Biochemist: The target is an acetyltransferase from Cyanophyceae, possibly just one domain of it: MSETLKANTSVPTTQEKEIEEVIKGLEQYRERIINETLEQAKKVKIPKAKAMANLEQHPELSKIDQALNELRSATQHQMR

The starting binder is this nanobody, numbered sequentially: EVQLVESGGGLVQAGGSLRLSCVASGITVRDALLAWYRQPPGNERDWVATILGGIPTYADSVKGRFTVSRDNAKNTLYLQMNSLEPEDTATYYCWDVRRDIWGQGTLVTVSS

Modelled complex:
Amino acid sequence: MSETLKANTSVPTTQEKEIEEVIKGLEQYRERIINETLEQAKKVKIPKAKAMANLEQHPELSKIDQALNELRSATQHQMR
Amino acid sequence: EVQLVESGGGLVQAGGSLRLSCVASGITVRDALLAWYRQPPGNERDWVATILGGIPTYADSVKGRFTVSRDNAKNTLYLQMNSLEPEDTATYYCWDVRRDIWGQGTLVTVSS
């Protein structure tokens, strides 16, 4: 008796559509972080140059950009 | 080696709530790019939410009703579903996007 039938081996194949949907979601998240950071800086009168420097060091933006680079490369490799 | 196992699905009446779990092994949920998808009967898979880092993004159809969260100590991703509608009936999957690994799914049925 073996458990050969209950593994992840039979799930539906990922399509380019799902990768593109995740990319769009990450792009929206990225834009939101940038906009919220700039809006907050304006409210507390932080100079724009300082706010932009803070964005370059934003740990969430770094993660998002790395993920986007990886996903965009994957979709360029998948031709039908 | 990497596995995702969804649970928490069931039958619920419209207006009700359910909390789905996705238990991960072989990866760390804190650092993963994860998504919730759903597949209504006889239809294509629909995006529900994506999480990377601390803040999820949501499809317009579920914003304000569904919430994604994590418990890093239990290595588990959650989907809290409130104000459920019959159109939310589907098999719900979690997906490790970078590794391209899907769970087996958990069925949610919302009756009117």

Structural biologist: All structures and effects here are computed, not measured, with each outcome drawn from comparing predicted interfaces.

Biochemist: What do Ile55Val in the binder's CDR2 and Asp100Leu in its CDR3 do?

Structural biologist: The calculation favors this mutant, which becomes the running best. Valine keeps isoleucine's contact with target Tyr29. Position 100 trades a hydrogen bond to target Thr14 for contact with Ile19, a plausible hydrophobic partner for leucine, though either substitution could be responsible.

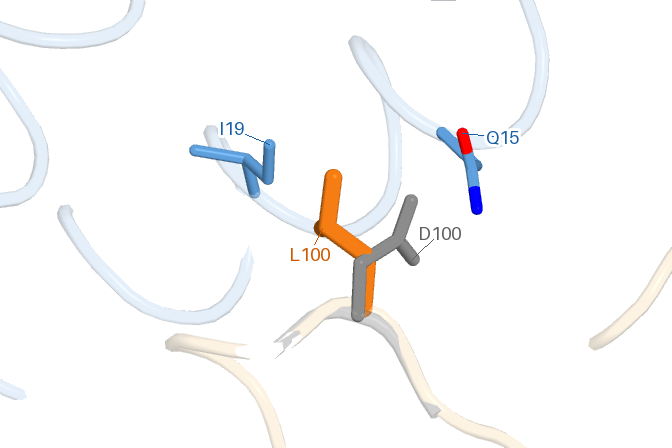
Asp100Leu near target Gln15 and Ile19, with the old side chain gray, the new orange and target residues blue. Dashes in these pictures mark polar contacts in a single prediction; the discussion ignores those that don't recur across predictions.

Biochemist: Keeping those, what about Thr57Ser in CDR2 with Arg98Tyr in CDR3?

Structural biologist: That is strongly disfavored. Threonine rests against target Tyr29, while serine, a methyl group smaller, only grazes it and Gly25. Tyr98 hydrogen-bonds to target Glu70 and touches Leu71, but cannot form arginine's salt bridge to Glu70.

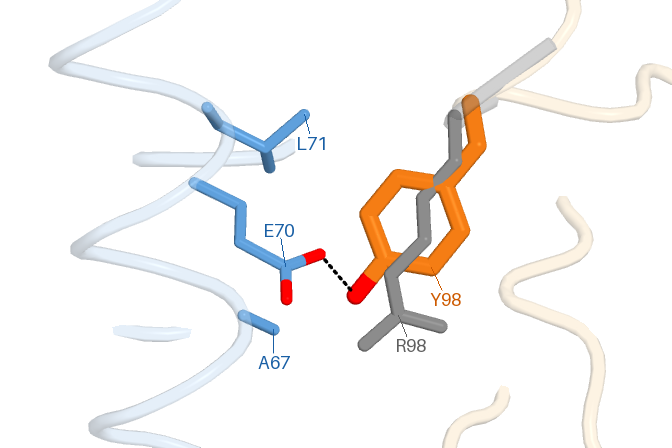
Arg98Tyr beside target Ala67, Glu70 and Leu71.

Biochemist: And Leu52Tyr in CDR2 with Arg98Trp?

Structural biologist: The pair is computed to be very unfavorable. Leu52 nestles against target Leu26, Lys63 and Ile64; tyrosine keeps Lys63 and reaches Ala67 but leaves both hydrophobic partners. Tryptophan lies along target Ala67, Glu70 and Leu71, again without the salt bridge.

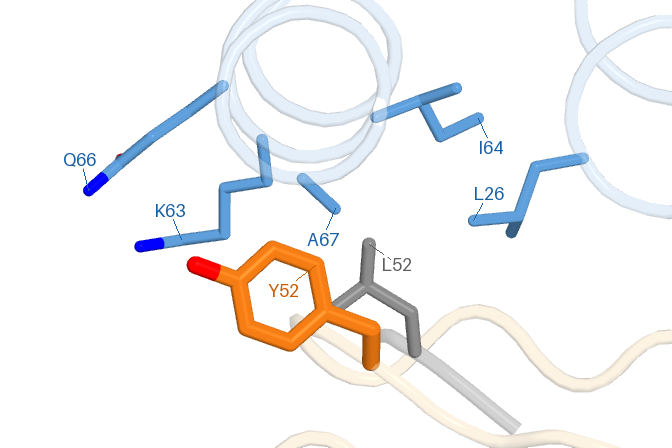
Leu52Tyr among target Leu26, Lys63, Ile64, Gln66 and Ala67.

Biochemist: How about Val97Gly and Arg98Gly in CDR3?

Structural biologist: The calculation heavily disfavors them. Valine's contacts with target Val22 and Leu71 dwindle to a brush with Leu71, and Gly98 has no steady partner. The binder shifts, and its Trp95 loses target Glu18 and Ile19, suggesting that these side chains help position the loop.

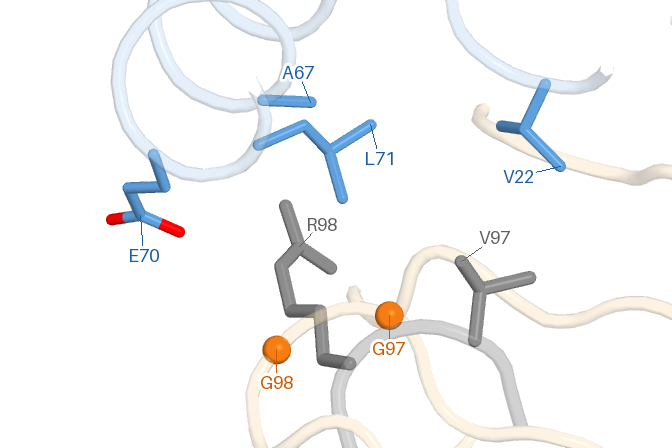
Val97Gly and Arg98Gly with target Val22, Ala67, Glu70 and Leu71.

Biochemist: What happens with Gly53Leu in CDR2 and Leu100Val?

Structural biologist: This mutant is disfavored. Leu53 meets target Glu60 and Lys63, which glycine hardly reaches, but the binder's Leu52 loses Lys63, perhaps crowded out. The shorter Val100 touches target Gln15 instead of Ile19.

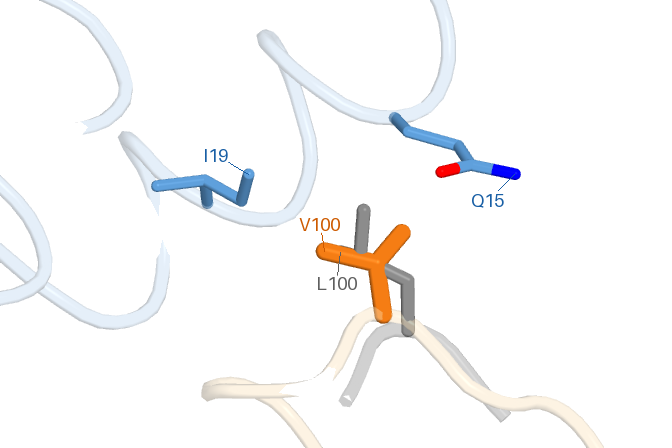
Leu100Val near target Gln15 and Ile19.

Biochemist: And Val55Gly alone?

Structural biologist: It is computed to be favorable and joins the running best. Valine's side-chain contact with target Tyr29 gives way to a backbone hydrogen bond. The binder's Pro56 also gains a backbone hydrogen bond to target Arg32, and its Thr57 settles against Gly25. Glycine probably lets the loop approach more closely.

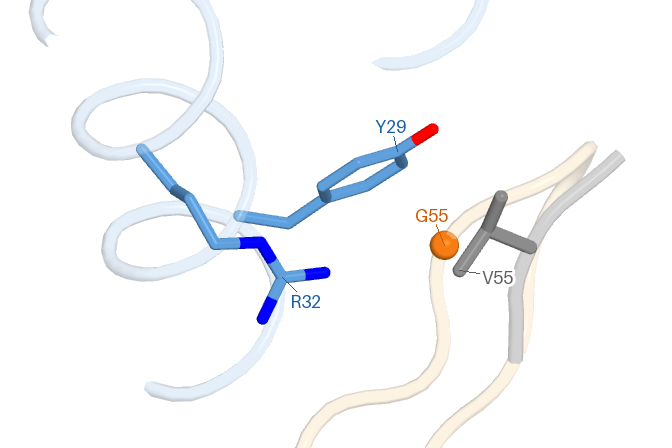
Val55Gly beside target Tyr29 and Arg32.

Biochemist: On that background, what about Gly53Phe with Arg98Tyr?

Structural biologist: The result is strongly unfavorable. Phe53 reaches target Glu60 and Lys63, but the binder's Leu52 loses Lys63 and its Gly54 loses a backbone hydrogen bond to Glu60. Tyr98 touches target Ala67 in place of the Glu70 salt bridge. Either change could be costly.

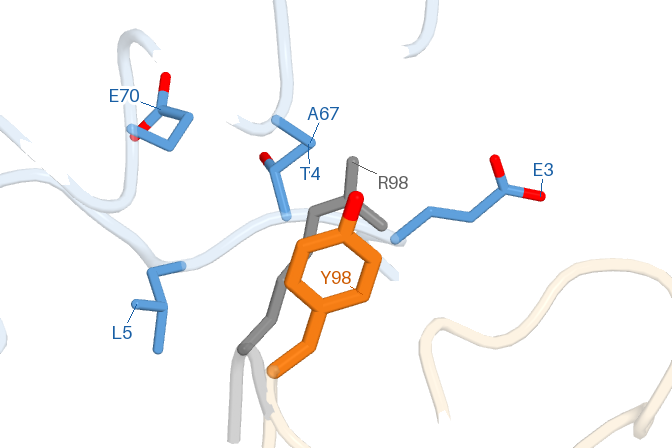
Arg98Tyr with target Glu3, Thr4, Leu5, Ala67 and Glu70.

Biochemist: How do Gly55Ser and Leu100Phe fare?

Structural biologist: They are disfavored. Serine keeps the backbone bond to target Tyr29, leans on that residue and hydrogen-bonds to Arg32. Phe100 meets target Val11 and Ile19, whereas leucine now sits by Gln15. These reasonable-looking contacts don't explain the setback.

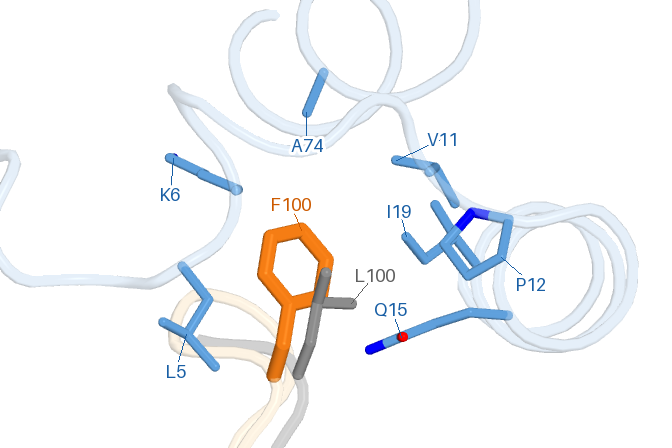
Leu100Phe amid target Leu5, Lys6, Val11, Pro12, Gln15, Ile19 and Ala74.

Biochemist: What about Leu52Arg with Gly55Ala?

Structural biologist: The calculation strongly disfavors this mutant and cannot place it reliably, so its contacts are unknown. Arginine would bring a charge to leucine's spot by target Leu26 and Ile64, near the like-charged Lys63. Alanine might also constrain the backbone that bonds to Tyr29.

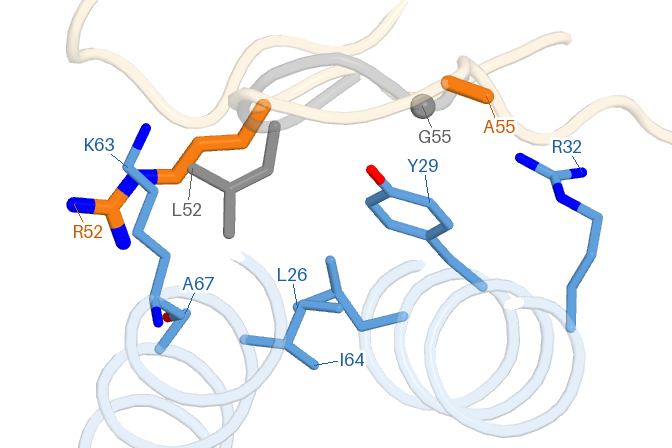
Leu52Arg and Gly55Ala laid onto the earlier pose, with target Leu26, Tyr29, Arg32, Lys63, Ile64 and Ala67.

Biochemist: And Leu33Tyr by itself, in CDR1?

Structural biologist: That single substitution is very unfavorable, leaving no trustworthy binding arrangement. Leucine touches target Val22, Leu26 and Leu71, a hydrophobic patch that likely cannot accommodate a large ring with a polar tip.

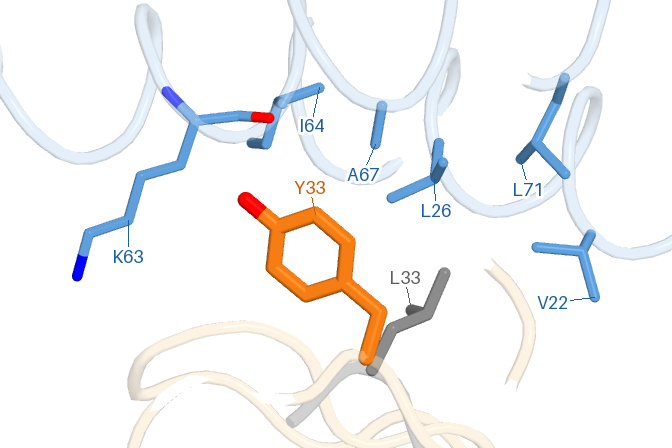
Leu33Tyr among target Val22, Leu26, Lys63, Ile64, Ala67 and Leu71.

Biochemist: What does Leu33Ala do together with Val97Asp?

Structural biologist: It is heavily disfavored, and the placement is again uncertain. Both original residues contact target Val22 and Leu71. Alanine would presumably leave a gap there, while aspartate would put a charge against nonpolar side chains.

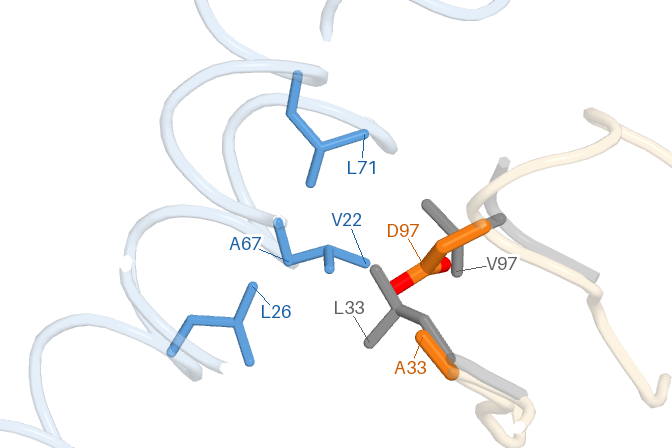
Val97Asp and Leu33Ala laid onto the earlier pose, with target Val22, Leu26, Ala67 and Leu71.

Biochemist: And Leu33Asn with Leu100Tyr?

Structural biologist: This too is computed to be very unfavorable, with no dependable model of the complex. Asparagine is near leucine's size, but its amide seems ill suited to the hydrophobic patch. The effect of replacing Leu100, by target Gln15, can't be separated here.

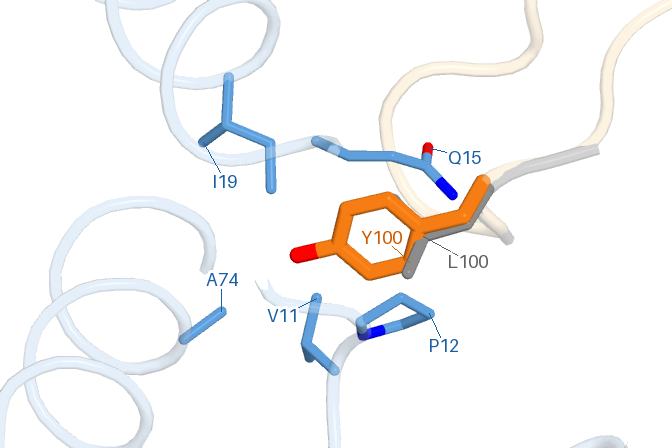
Leu100Tyr laid onto the earlier pose, with target Val11, Pro12, Gln15, Ile19 and Ala74.

Biochemist: How about Thr50Arg in CDR2 with Arg98Lys?

Structural biologist: The calculation comes down strongly against them and finds no convincing fit. Thr50 lies just at the edge of contact with target Val22 and Leu26, where a long, charged arginine may not fit. Lysine retains the positive charge, but whether it still pairs with target Glu70 is unknown.

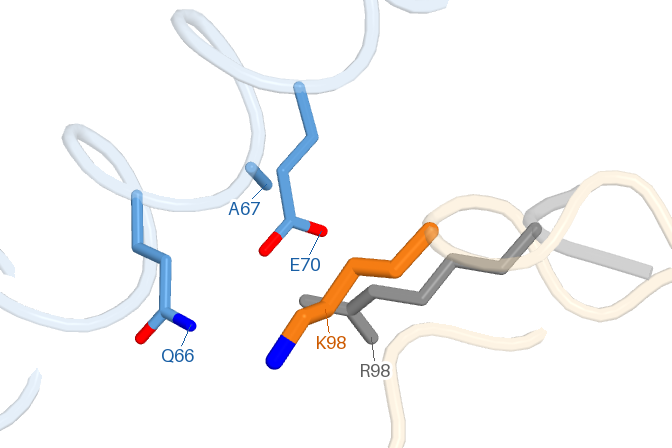
Arg98Lys near target Gln66, Ala67 and Glu70.

Biochemist: What about Leu33Ile and Thr57Gln?

Structural biologist: They are disfavored. Ile33 touches target Ala67 instead of Val22, Leu26 and Leu71, hinting that shape matters as well as hydrophobicity. Gln57 keeps threonine's contacts with target Gly25 and Tyr29, but the binder's Pro56 loses its hydrogen bond to Arg32.

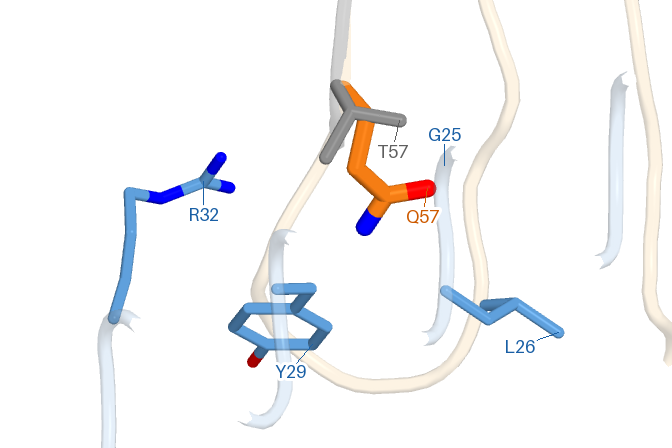
Thr57Gln beside target Gly25, Leu26, Tyr29 and Arg32.

Biochemist: And Thr50Arg paired with Arg98Met?

Structural biologist: That mutant is strongly disfavored. Arg50 only skims target Glu21, Val22 and Gly25, and neutral Met98 touches Ala67 and Glu70 without a salt bridge. The binder moves: its Leu52 gains target Gly25, but its Leu33 leaves the hydrophobic patch altogether.

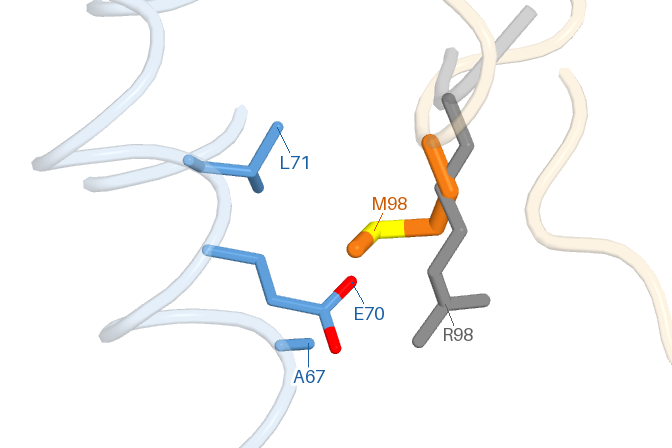
Arg98Met with target Ala67, Glu70 and Leu71.

Biochemist: What do Gly53Ser and Val97Ile give?

Structural biologist: A very unfavorable result, with no reliable docking position to explain it. Isoleucine might overfill valine's place against target Val22 and Leu71, or the loop near Glu60 and Lys63 might need glycine at 53.

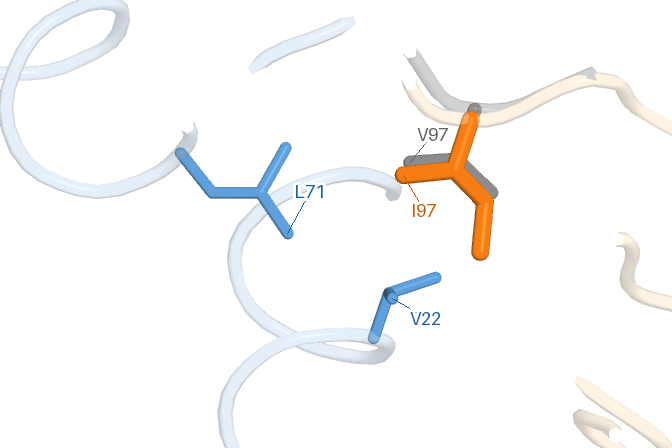
Val97Ile laid onto the earlier pose, with target Val22 and Leu71.

Biochemist: How about Thr50Val with Gly54Glu, both in CDR2?

Structural biologist: The calculation favors the pair, making this the running best. Valine swaps threonine's hydroxyl for a methyl and sits against target Val22 and Gly25, plausibly a better nonpolar match. Glu54 keeps the backbone hydrogen bond to target Glu60 and adds contact with it, despite their like charges. The binder's Leu100 gains target Pro12, while its Leu33 loses Leu71. Neither substitution can be credited alone.

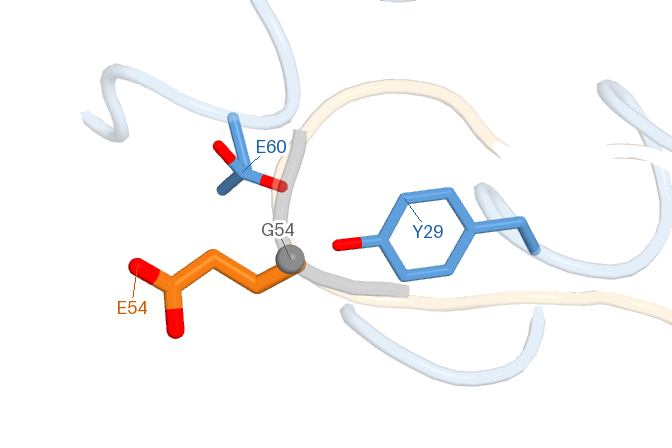
Gly54Glu near target Tyr29 and Glu60.

Biochemist: From there, what does Leu100Tyr do alone?

Structural biologist: The calculation is essentially indifferent, so leucine stays. Leu100 now touches target Glu3, Leu5 and Pro12, with a backbone hydrogen bond to Glu3. Tyrosine instead contacts Val11, Pro12, Gln15 and Ile19, and the binder's Trp95 gains a hydrogen bond to Gln15. The exchange seems even, which points to Leu33Asn as the likelier problem in the earlier pairing.

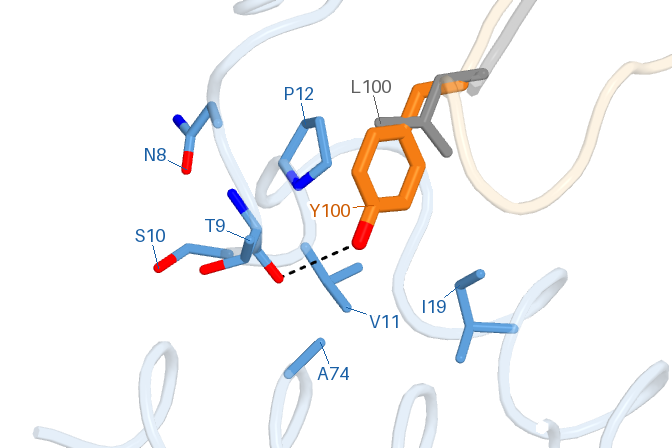
Leu100Tyr among target Asn8, Thr9, Ser10, Val11, Pro12, Ile19 and Ala74.

Biochemist: Which design is best overall?

Structural biologist: The one carrying Thr50Val, Gly54Glu, Ile55Gly and Asp100Leu. It is strongly favored over the start and has a confidently predicted interface, though real binding is unknown. Its sequence is: EVQLVESGGGLVQAGGSLRLSCVASGITVRDALLAWYRQPPGNERDWVAVILGEGPTYADSVKGRFTVSRDNAKNTLYLQMNSLEPEDTATYYCWDVRRLIWGQGTLVTVSS

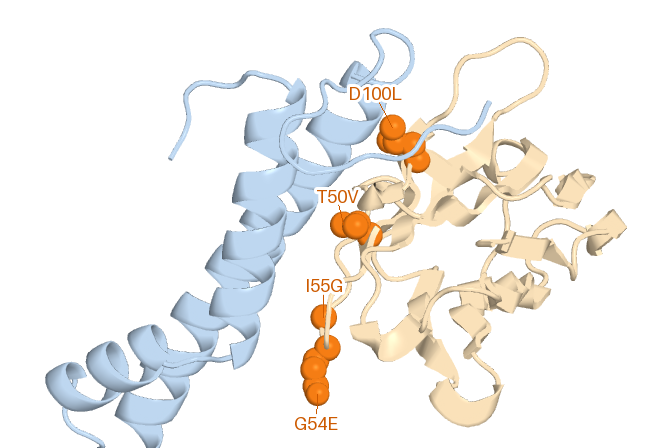
The final complex, with the target pale blue, the binder pale orange and side chains differing from the start as orange spheres.

Biochemist: So what does this target want from a binder?

Structural biologist: The predictions favor close-fitting aliphatic side chains at binder positions 33, 50, 52 and 97, covering the target's helical patch of Val22, Leu26, Ile64 and Leu71. Beside them, the binder's Trp95 meets target Glu18, Ile19 and Val22, while framework residues Tyr37, Arg45, Trp47 and Trp102, never varied, engage the stretch from Gln15 to Gly25.

In CDR2 they favor glycine at 55, with backbone hydrogen bonds from positions 54, 55 and 56 to target Glu60, Tyr29 and Arg32, and Thr57 against Gly25. In CDR3 they favor Arg98 opposite target Glu70, and leucine or tyrosine at 100.

They argue against large rings or charges in the hydrophobic patch, against shrinking its side chains, and against replacing the binder's Gly53 or Arg98. Most of those warnings rest on paired substitutions; only Leu33Tyr is disfavored on its own.